A lone lysine, set in a short helical segment between proline-bearing loops, stands out in this site on a bacterial EthD domain-containing protein. Most of its neighbours are nonpolar or aromatic, and an aspartate supplies the only other charge.

The target sequence is: MSIKTILGYDIVPGVSEEEYEAWLFDVHAPDLLANPHLDKIVFNKVLRPVTQASGGTADVPEGLTFYRIAEMYYADEEAYQRYLAWFDENPLPKDRGPGGRTAFRFYLVTESTTVTR

The binder is a 125-residue nanobody, which starts as: QVQLQESGGGLVQAGGSLRLSCTTSGFPIDDYAMSWFRQAPGEEREFVGAIDGVAITRDYADSVEGRFTISRDNAKNTFYLQMNSLKTEDTAVYYCARAKNLLTGSPEEEEYDVWGQGTQVTVSS

Predicted complex (target, then binder):
Amino acid sequence: MSIKTILGYDIVPGVSEEEYEAWLFDVHAPDLLANPHLDKIVFNKVLRPVTQASGGTADVPEGLTFYRIAEMYYADEEAYQRYLAWFDENPLPKDRGPGGRTAFRFYLVTESTTVTR
Amino acid sequence: QVQLQESGGGLVQAGGSLRLSCTTSGFPIDDYAMSWFRQAPGEEREFVGAIDGVAITRDYADSVEGRFTISRDNAKNTFYLQMNSLKTEDTAVYYCARAKNLLTGSPEEEEYDVWGQGTQVTVSS
Repeated sequence: MSIKTILGYDIVPGVSEEEYEAWLFDVHAPDLLANPHLDKIVFNKVLRPVTQASGGTADVPEGLTFYRIAEMYYADEEAYQRYLAWFDENPLPKDRGPGGRTAFRFYLVTESTTVTR
Repeated sequence: QVQLQESGGGLVQAGGSLRLSCTTSGFPIDDYAMSWFRQAPGEEREFVGAIDGVAITRDYADSVEGRFTISRDNAKNTFYLQMNSLKTEDTAVYYCARAKNLLTGSPEEEEYDVWGQGTQVTVSS
């Protein structure tokens, strides 16, 4: 059964969007993908929440305003556990990681079921 | 009930090695950044090192970098400090702590909301 982690986040105040995106795609994503147990990452920039049947955004709760949702894909639970273990053996230096850049809002481990046409 | 319990302290000769354990209960350790701090007699508590909640980065105080290693075992809800090449200056009570921030470790004590009771490490010359 495939595993996907889903995480929502904001940019830490004082870090520009341009600086963050450069770090995210030039440094962080390559560092994460060096882990052989991670299959892929999808970074989803949130365009807008929809809080009304018409597709409108009125009365958006403060908890629904975050910068991105990232999805990280693993073959199964064993692959996810090996991903964690790999970083125990190959930790990143703090100055390359999300500290001081990313303000995480949630982090979920999910089991995926895909339905297609 | 959220709890942290340190173990593995003791007396060791300079140059020796020791591994401290921090067993957690009431929360998954992979949801939080975790840190080790230490306090020598008459000193303020000082930062030793941290692991972020997603376990991809480590941070260490300059005085221990290269000698101490932080790791964890999520299946056992246990957080470790491996101490090598111990010096008499490493003598202290060692505490584990859980950060208020979900994924970021910090050298600032006020960023931590749960503390263990400590375990004594004594390094003899």

Every structure and outcome here comes from computation, and nothing has been measured at the bench. Numbering runs sequentially along each chain, with no antibody scheme, and the target's lysine is K94. Mutations always belong to the binder, and each mutant is compared with the parent, the best design up to that point.

## Mutant 1: V54P

V54P puts a proline into CDR2. The starting nanobody has no reliable placement on the target, so neither the valine nor any other residue has contacts we can assign. The mutation is predicted to be damaging, and the placement stays uncertain. Proline restricts the backbone, which may not suit the loop in this background.

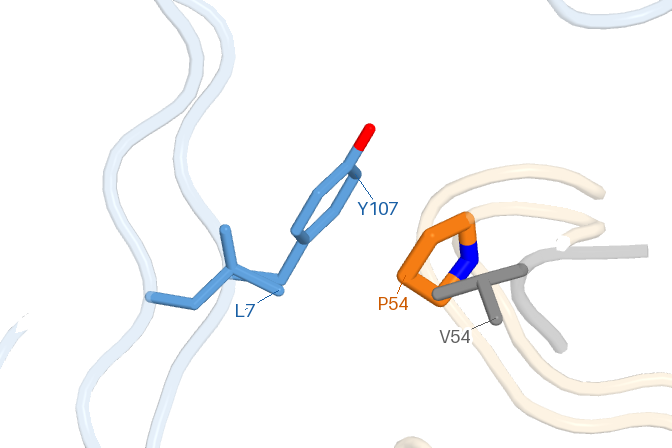
V54P is shown near target L7 and Y107, with the old side chain gray, the new one orange and target residues blue. These views use one predicted model apiece and draw its polar contacts as dashes; only those that persist from model to model count as bonds in the text.

## Mutant 2: R58K + D59V + T104H

R58K + D59V keeps one CDR2 charge and removes the next, while T104H adds a ring to CDR3. Predicted affinity is lower. No dependable pose emerges, and the three effects cannot be separated.

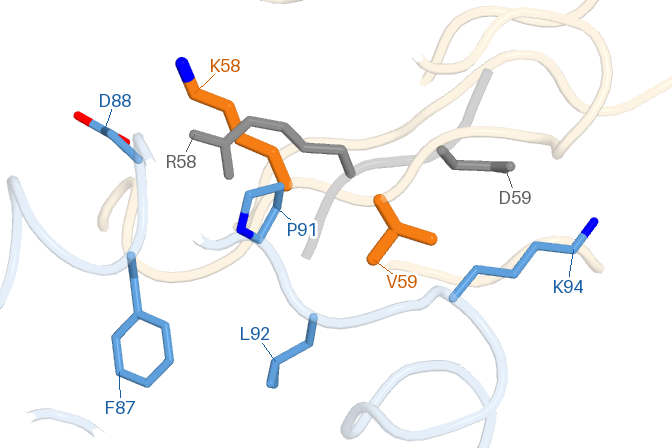
R58K + D59V is shown with target F87, D88, P91, L92 and K94.

## Mutant 3: D52Y

D52Y trades a small CDR2 acid for a large aromatic side chain. This is expected to hurt. Either the bulk or the lost carboxylate could be responsible, but the complex is too uncertain to say.

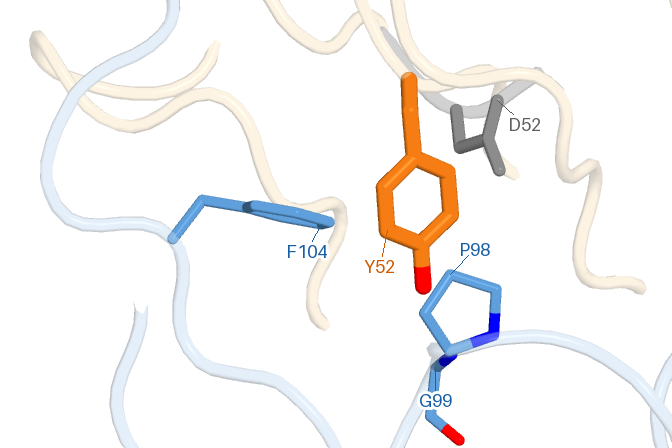
D52Y is drawn with target P98, G99 and F104.

## Mutant 4: I56E + R58N + T104H

I56E + R58N turns a hydrophobic CDR2 residue into an acid and removes a nearby positive charge, with T104H in CDR3. The combination is predicted to be harmful. There are no trustworthy contacts to inspect, though a more polar CDR2 could be a poor match for a largely nonpolar site.

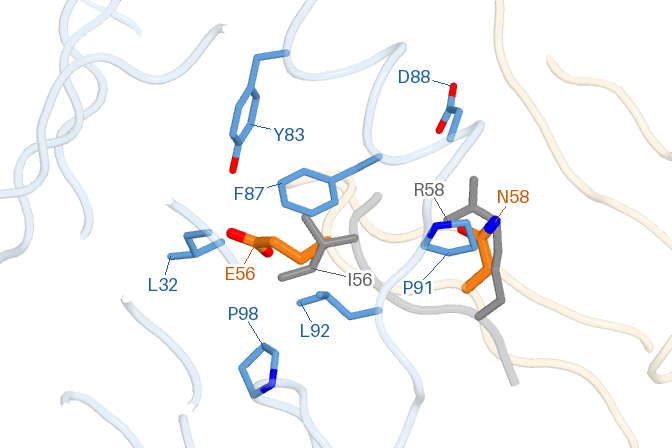
I56E + R58N appears with target residues including L32, F87, D88 and L92.

## Mutant 5: T57L

T57L replaces a small, hydroxyl-bearing CDR2 residue with a longer hydrocarbon. Predicted affinity falls, and the binding geometry remains unresolved. The mutation stands alone, so threonine's size or its hydroxyl probably matters here.

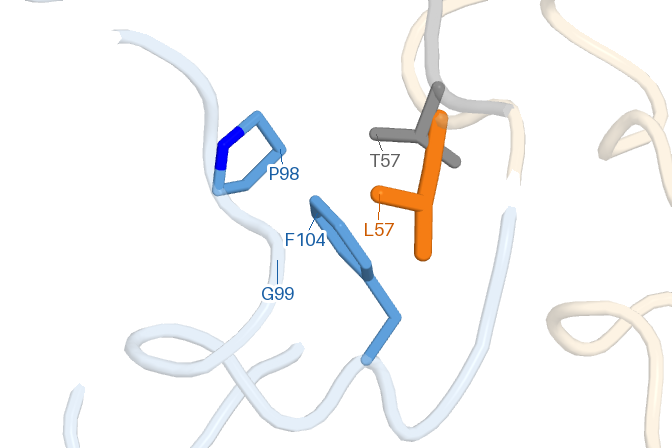
T57L is shown with target P98, G99 and F104, the old binder laid onto the new pose.

## Mutant 6: D52W + D59I

D52W + D59I exchanges two CDR2 acids for hydrophobic residues. The pair is predicted to be damaging, and the nanobody still finds no clear position. Simply adding nonpolar surface does not seem to be enough.

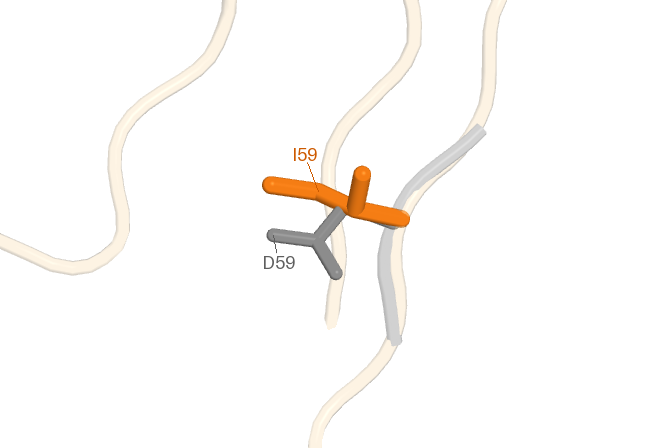
D59I is shown with the old binder laid onto the new pose and no target residue close enough to draw.

## Mutant 7: A55E + R58L + L103M

A55E + R58L makes CDR2 more negative, and L103M gives CDR3 a more flexible hydrophobic side chain. Together they are expected to hurt. The charge shift is one possible cause, but there is no credible interface to check it against.

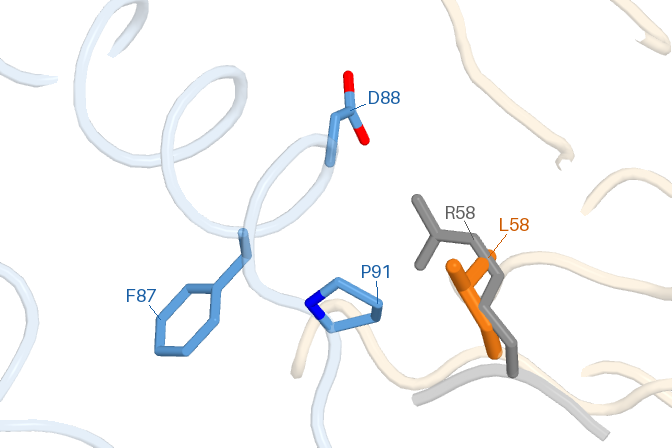
R58L is drawn with target F87, D88 and P91.

## Mutant 8: R58N + D59Q + T104S

R58N + D59Q converts adjacent CDR2 charges to neutral amides, and T104S removes a methyl group in CDR3. This mutant has lower predicted affinity and an uncertain pose. Polarity alone may be no substitute for those charges, although T104S could also contribute.

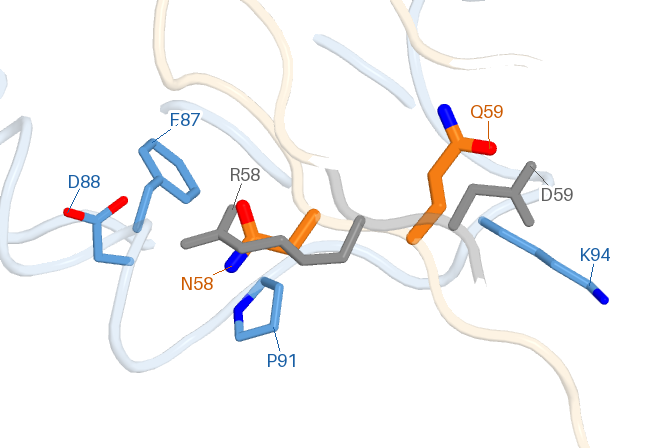
R58N + D59Q appears with target F87, D88, P91 and K94.

## Mutant 9: L103I

L103I moves the branch point of a CDR3 side chain without altering its size. It is predicted to be tolerated, with no clear gain, so the parent stays. The pose is still undefined, and the similar chemistry may be why little changes.

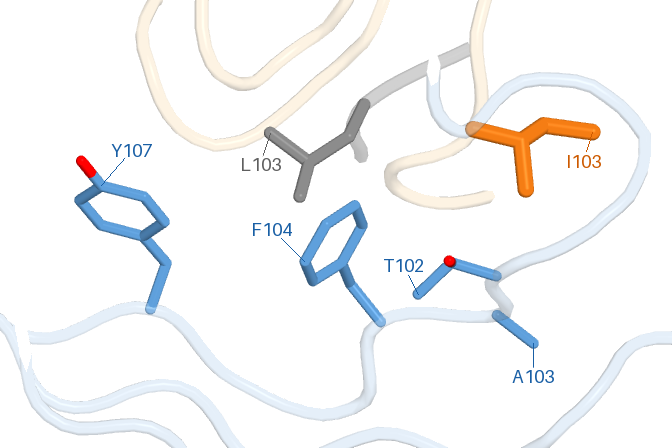
L103I is shown with target T102, A103, F104 and Y107.

## Mutant 10: I56L + P107N

I56L + P107N pairs a conservative CDR2 swap with the loss of a CDR3 proline. The result is predicted to be harmless, but is not carried forward. Contacts remain unassignable, though keeping binder position 56 hydrophobic plausibly limits the disturbance.

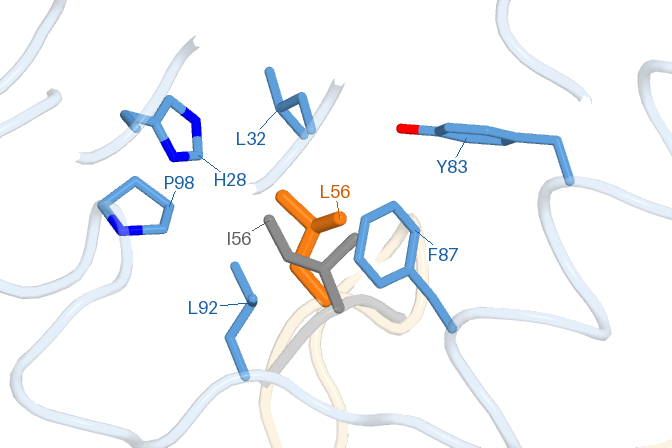
I56L is drawn with target H28, L32, Y83, F87, L92 and P98.

## Mutant 11: T57I + L103I

T57I + L103I places an isoleucine in each of CDR2 and CDR3. Predicted affinity drops, again without a reliable pose. Since L103I alone is neutral, T57I is the likelier cause, which agrees with T57L in arguing against a larger hydrocarbon there.

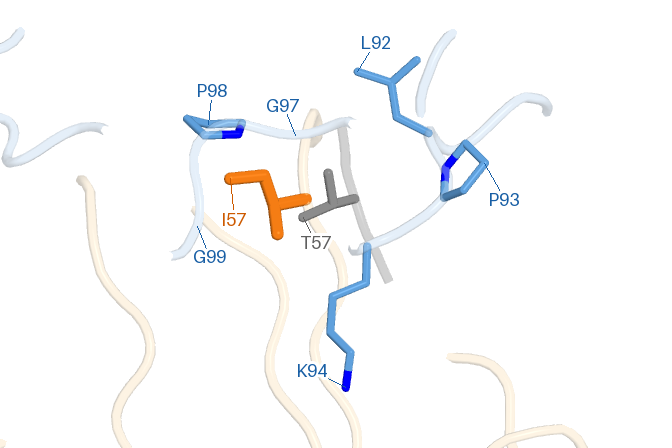
T57I appears with target L92, P93, K94, G97, P98 and G99.

## Mutant 12: A55V + R58K + D59K

A55V + R58K + D59K adds a branched side chain, swaps one base for another and reverses a charge, all within CDR2. The set is predicted to be harmful, and its placement is unclear. Every mutant so far that removes binder D59 fares worse, which hints that the acid is useful, though none changes it alone.

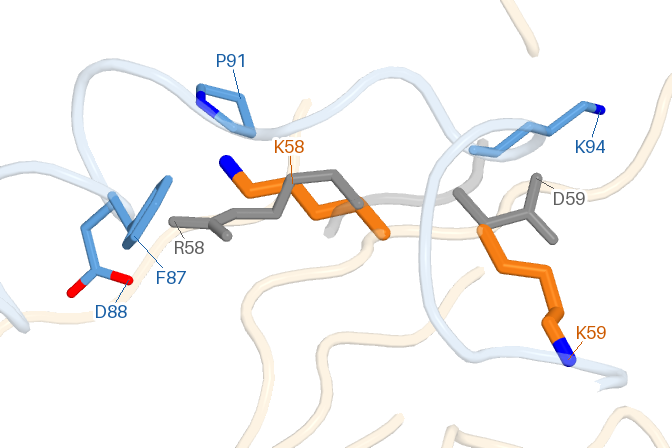
R58K + D59K is shown with target F87, D88, P91 and K94.

## Mutant 13: A55G

A55G removes a single methyl group from CDR2. It is predicted to be advantageous, and this mutant becomes the parent.

The nanobody now has a defined pose. G55 only grazes target F87, but its neighbour I56 packs against target L32, F87 and L92 and forms a main-chain hydrogen bond with the L92 backbone. Glycine's own contact is too light to explain the gain. More likely, the mutation shifts the loop's conformational preferences so that neighbouring residues can engage.

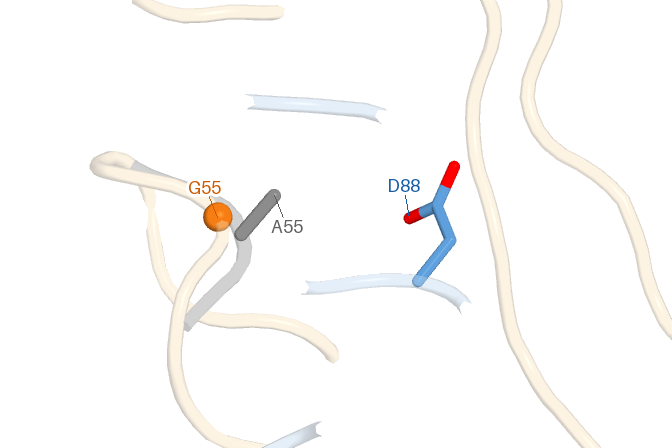
A55G is drawn with target D88.

## Mutant 14: D31P + G55D + L102R

D31P + G55D + L102R alters all three CDRs. In the parent, these residues lightly brush target Y107, F87 and F104, respectively. The combination is expected to hurt, and the defined pose is lost. An acid at binder position 55 might repel target D88, and arginine may suit the F104 ring less well than leucine does, but neither effect is isolated from the new proline.

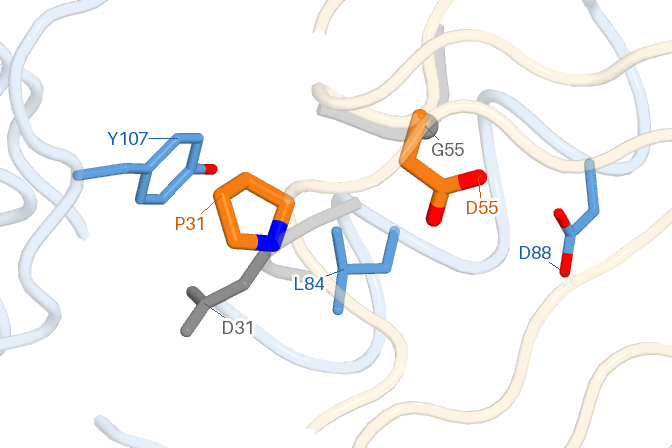
G55D + D31P appears with target L84, D88 and Y107.

## Mutant 15: G55R + I56V

G55R + I56V enlarges the residue that grazes target F87 and trims the one lying against target L32, F87 and L92. The pair is predicted to be tolerated, and the parent is retained.

R55 rests on target L84 and forms a salt bridge with target D88, while V56 keeps the isoleucine's partners and backbone hydrogen bond. Binder T104 also picks up contact with target F104. Position 55 evidently has room for a long side chain, yet the extra contacts bring no net gain. Perhaps the smaller valine, or the cost of ordering an arginine, offsets them.

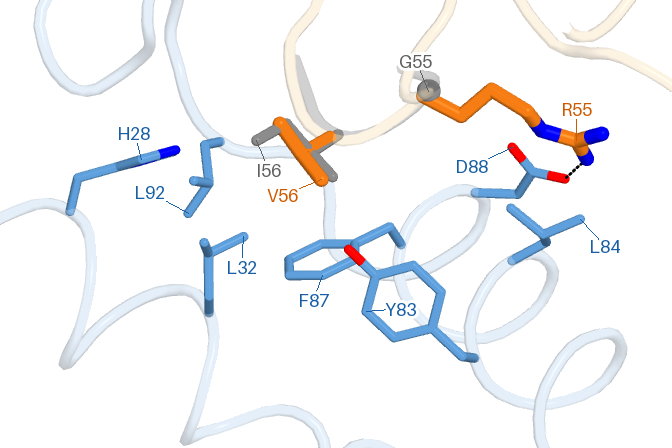
G55R + I56V is shown with target residues including L32, L84, F87, D88 and L92.

## Mutant 16: V54P + N101D + E108R

V54P changes a CDR2 residue that sits against target Y107, and N101D + E108R changes two CDR3 residues with no persistent target contact. Predicted affinity is higher, and all three pass into the new parent.

P54 still lies on Y107, as proline rings often do with aromatics, while D101 and R108 find no steady partner. The contacts therefore do not explain the gain. V54P alone is predicted to damage the starting design, so either the adjacent G55 now accommodates the proline, or the CDR3 mutations supply the benefit, or both.

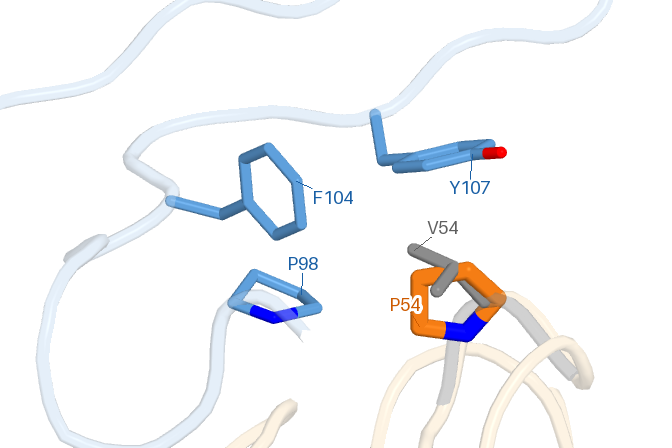
V54P is drawn with target P98, F104 and Y107.

## Mutant 17: D52N + T57A + L102K

D52N + T57A + L102K neutralizes an acid with no lasting target contact, shortens a threonine lying against target L92 and K94, and puts a charge where leucine now packs against target F104. This is predicted to be severely damaging, and the pose becomes unreliable. Disrupting packing in two loops at once is a plausible cause, although D52 may also help shape CDR2. The parent stands.

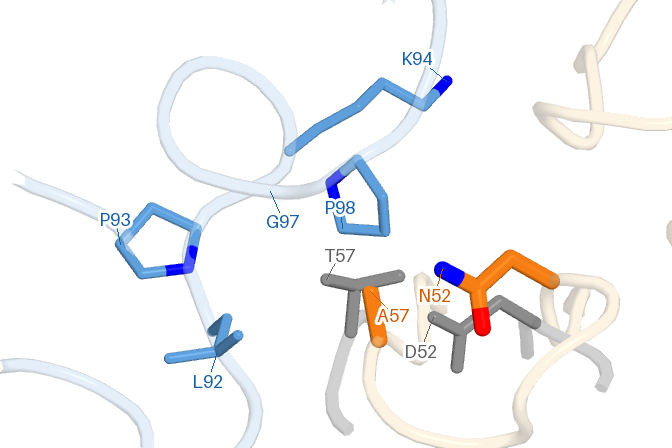
T57A + D52N appears with target L92, P93, K94, G97 and P98.

## Mutant 18: G105M + S106D

G105M + S106D introduces a long nonpolar side chain and an acid at two CDR3 positions that make no consistent contact with the target. Predicted affinity is much higher, and both mutations are kept.

M105 packs against target K94 and makes a backbone hydrogen bond to it, while D106 has no steady partner. Elsewhere, binder T57 gains contact with target P93, and binder L103 with target G99. Methionine suits the hydrocarbon stem of a lysine and may help seat both loops, but an indirect contribution from S106D cannot be excluded.

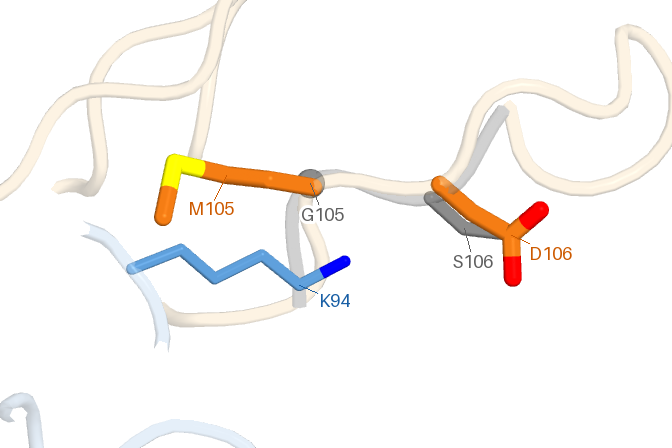
G105M + S106D is shown with target K94.

## The resulting design

The best design overall is mutant 18, which carries V54P + A55G + N101D + G105M + S106D + E108R and has far higher predicted affinity than the start.

Its sequence is: QVQLQESGGGLVQAGGSLRLSCTTSGFPIDDYAMSWFRQAPGEEREFVGAIDGPGITRDYADSVEGRFTISRDNAKNTFYLQMNSLKTEDTAVYYCARAKDLLTMDPREEEYDVWGQGTQVTVSS

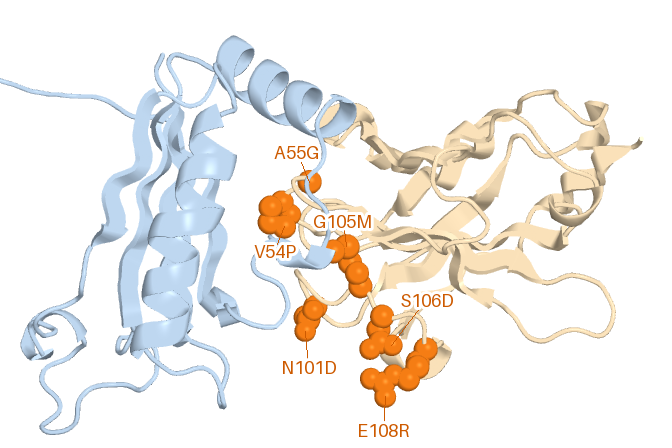
The whole complex shows the target in pale blue and the binder in pale orange, with side chains that differ from the start as orange spheres.

## What this target wants

In the confidently modelled final interface, CDR2 runs along the target's backbone, with binder I56 hydrogen-bonding main chain to main chain with target L92, and binder R58 with target L92 and K94. The predictions favor an aliphatic residue at 56, against target L32, F87 and L92, and a compact threonine at 57, against target L92 and P93. They also favor keeping the charges that follow: binder R58 bridges to target D88 and rests on P91, while binder D59 bridges to target K94. Binder P54 covers target Y107, and framework S71 leans on target D88. At binder position 55, glycine is preferred to alanine, with arginine tolerated alongside I56V.

From CDR3, the predictions favor nonpolar side chains. Binder L102 meets target F104, binder L103 spans target P98, G99, T102 and F104, and binder M105 joins CDR2 around the target's lysine.

The clearest things to avoid, by these predictions, are a larger hydrocarbon at binder position 57 and a bulky aromatic at 52. Charges at 56 or 102 and loss of the R58 and D59 pair also look unfavorable, though that evidence comes only from combined mutations.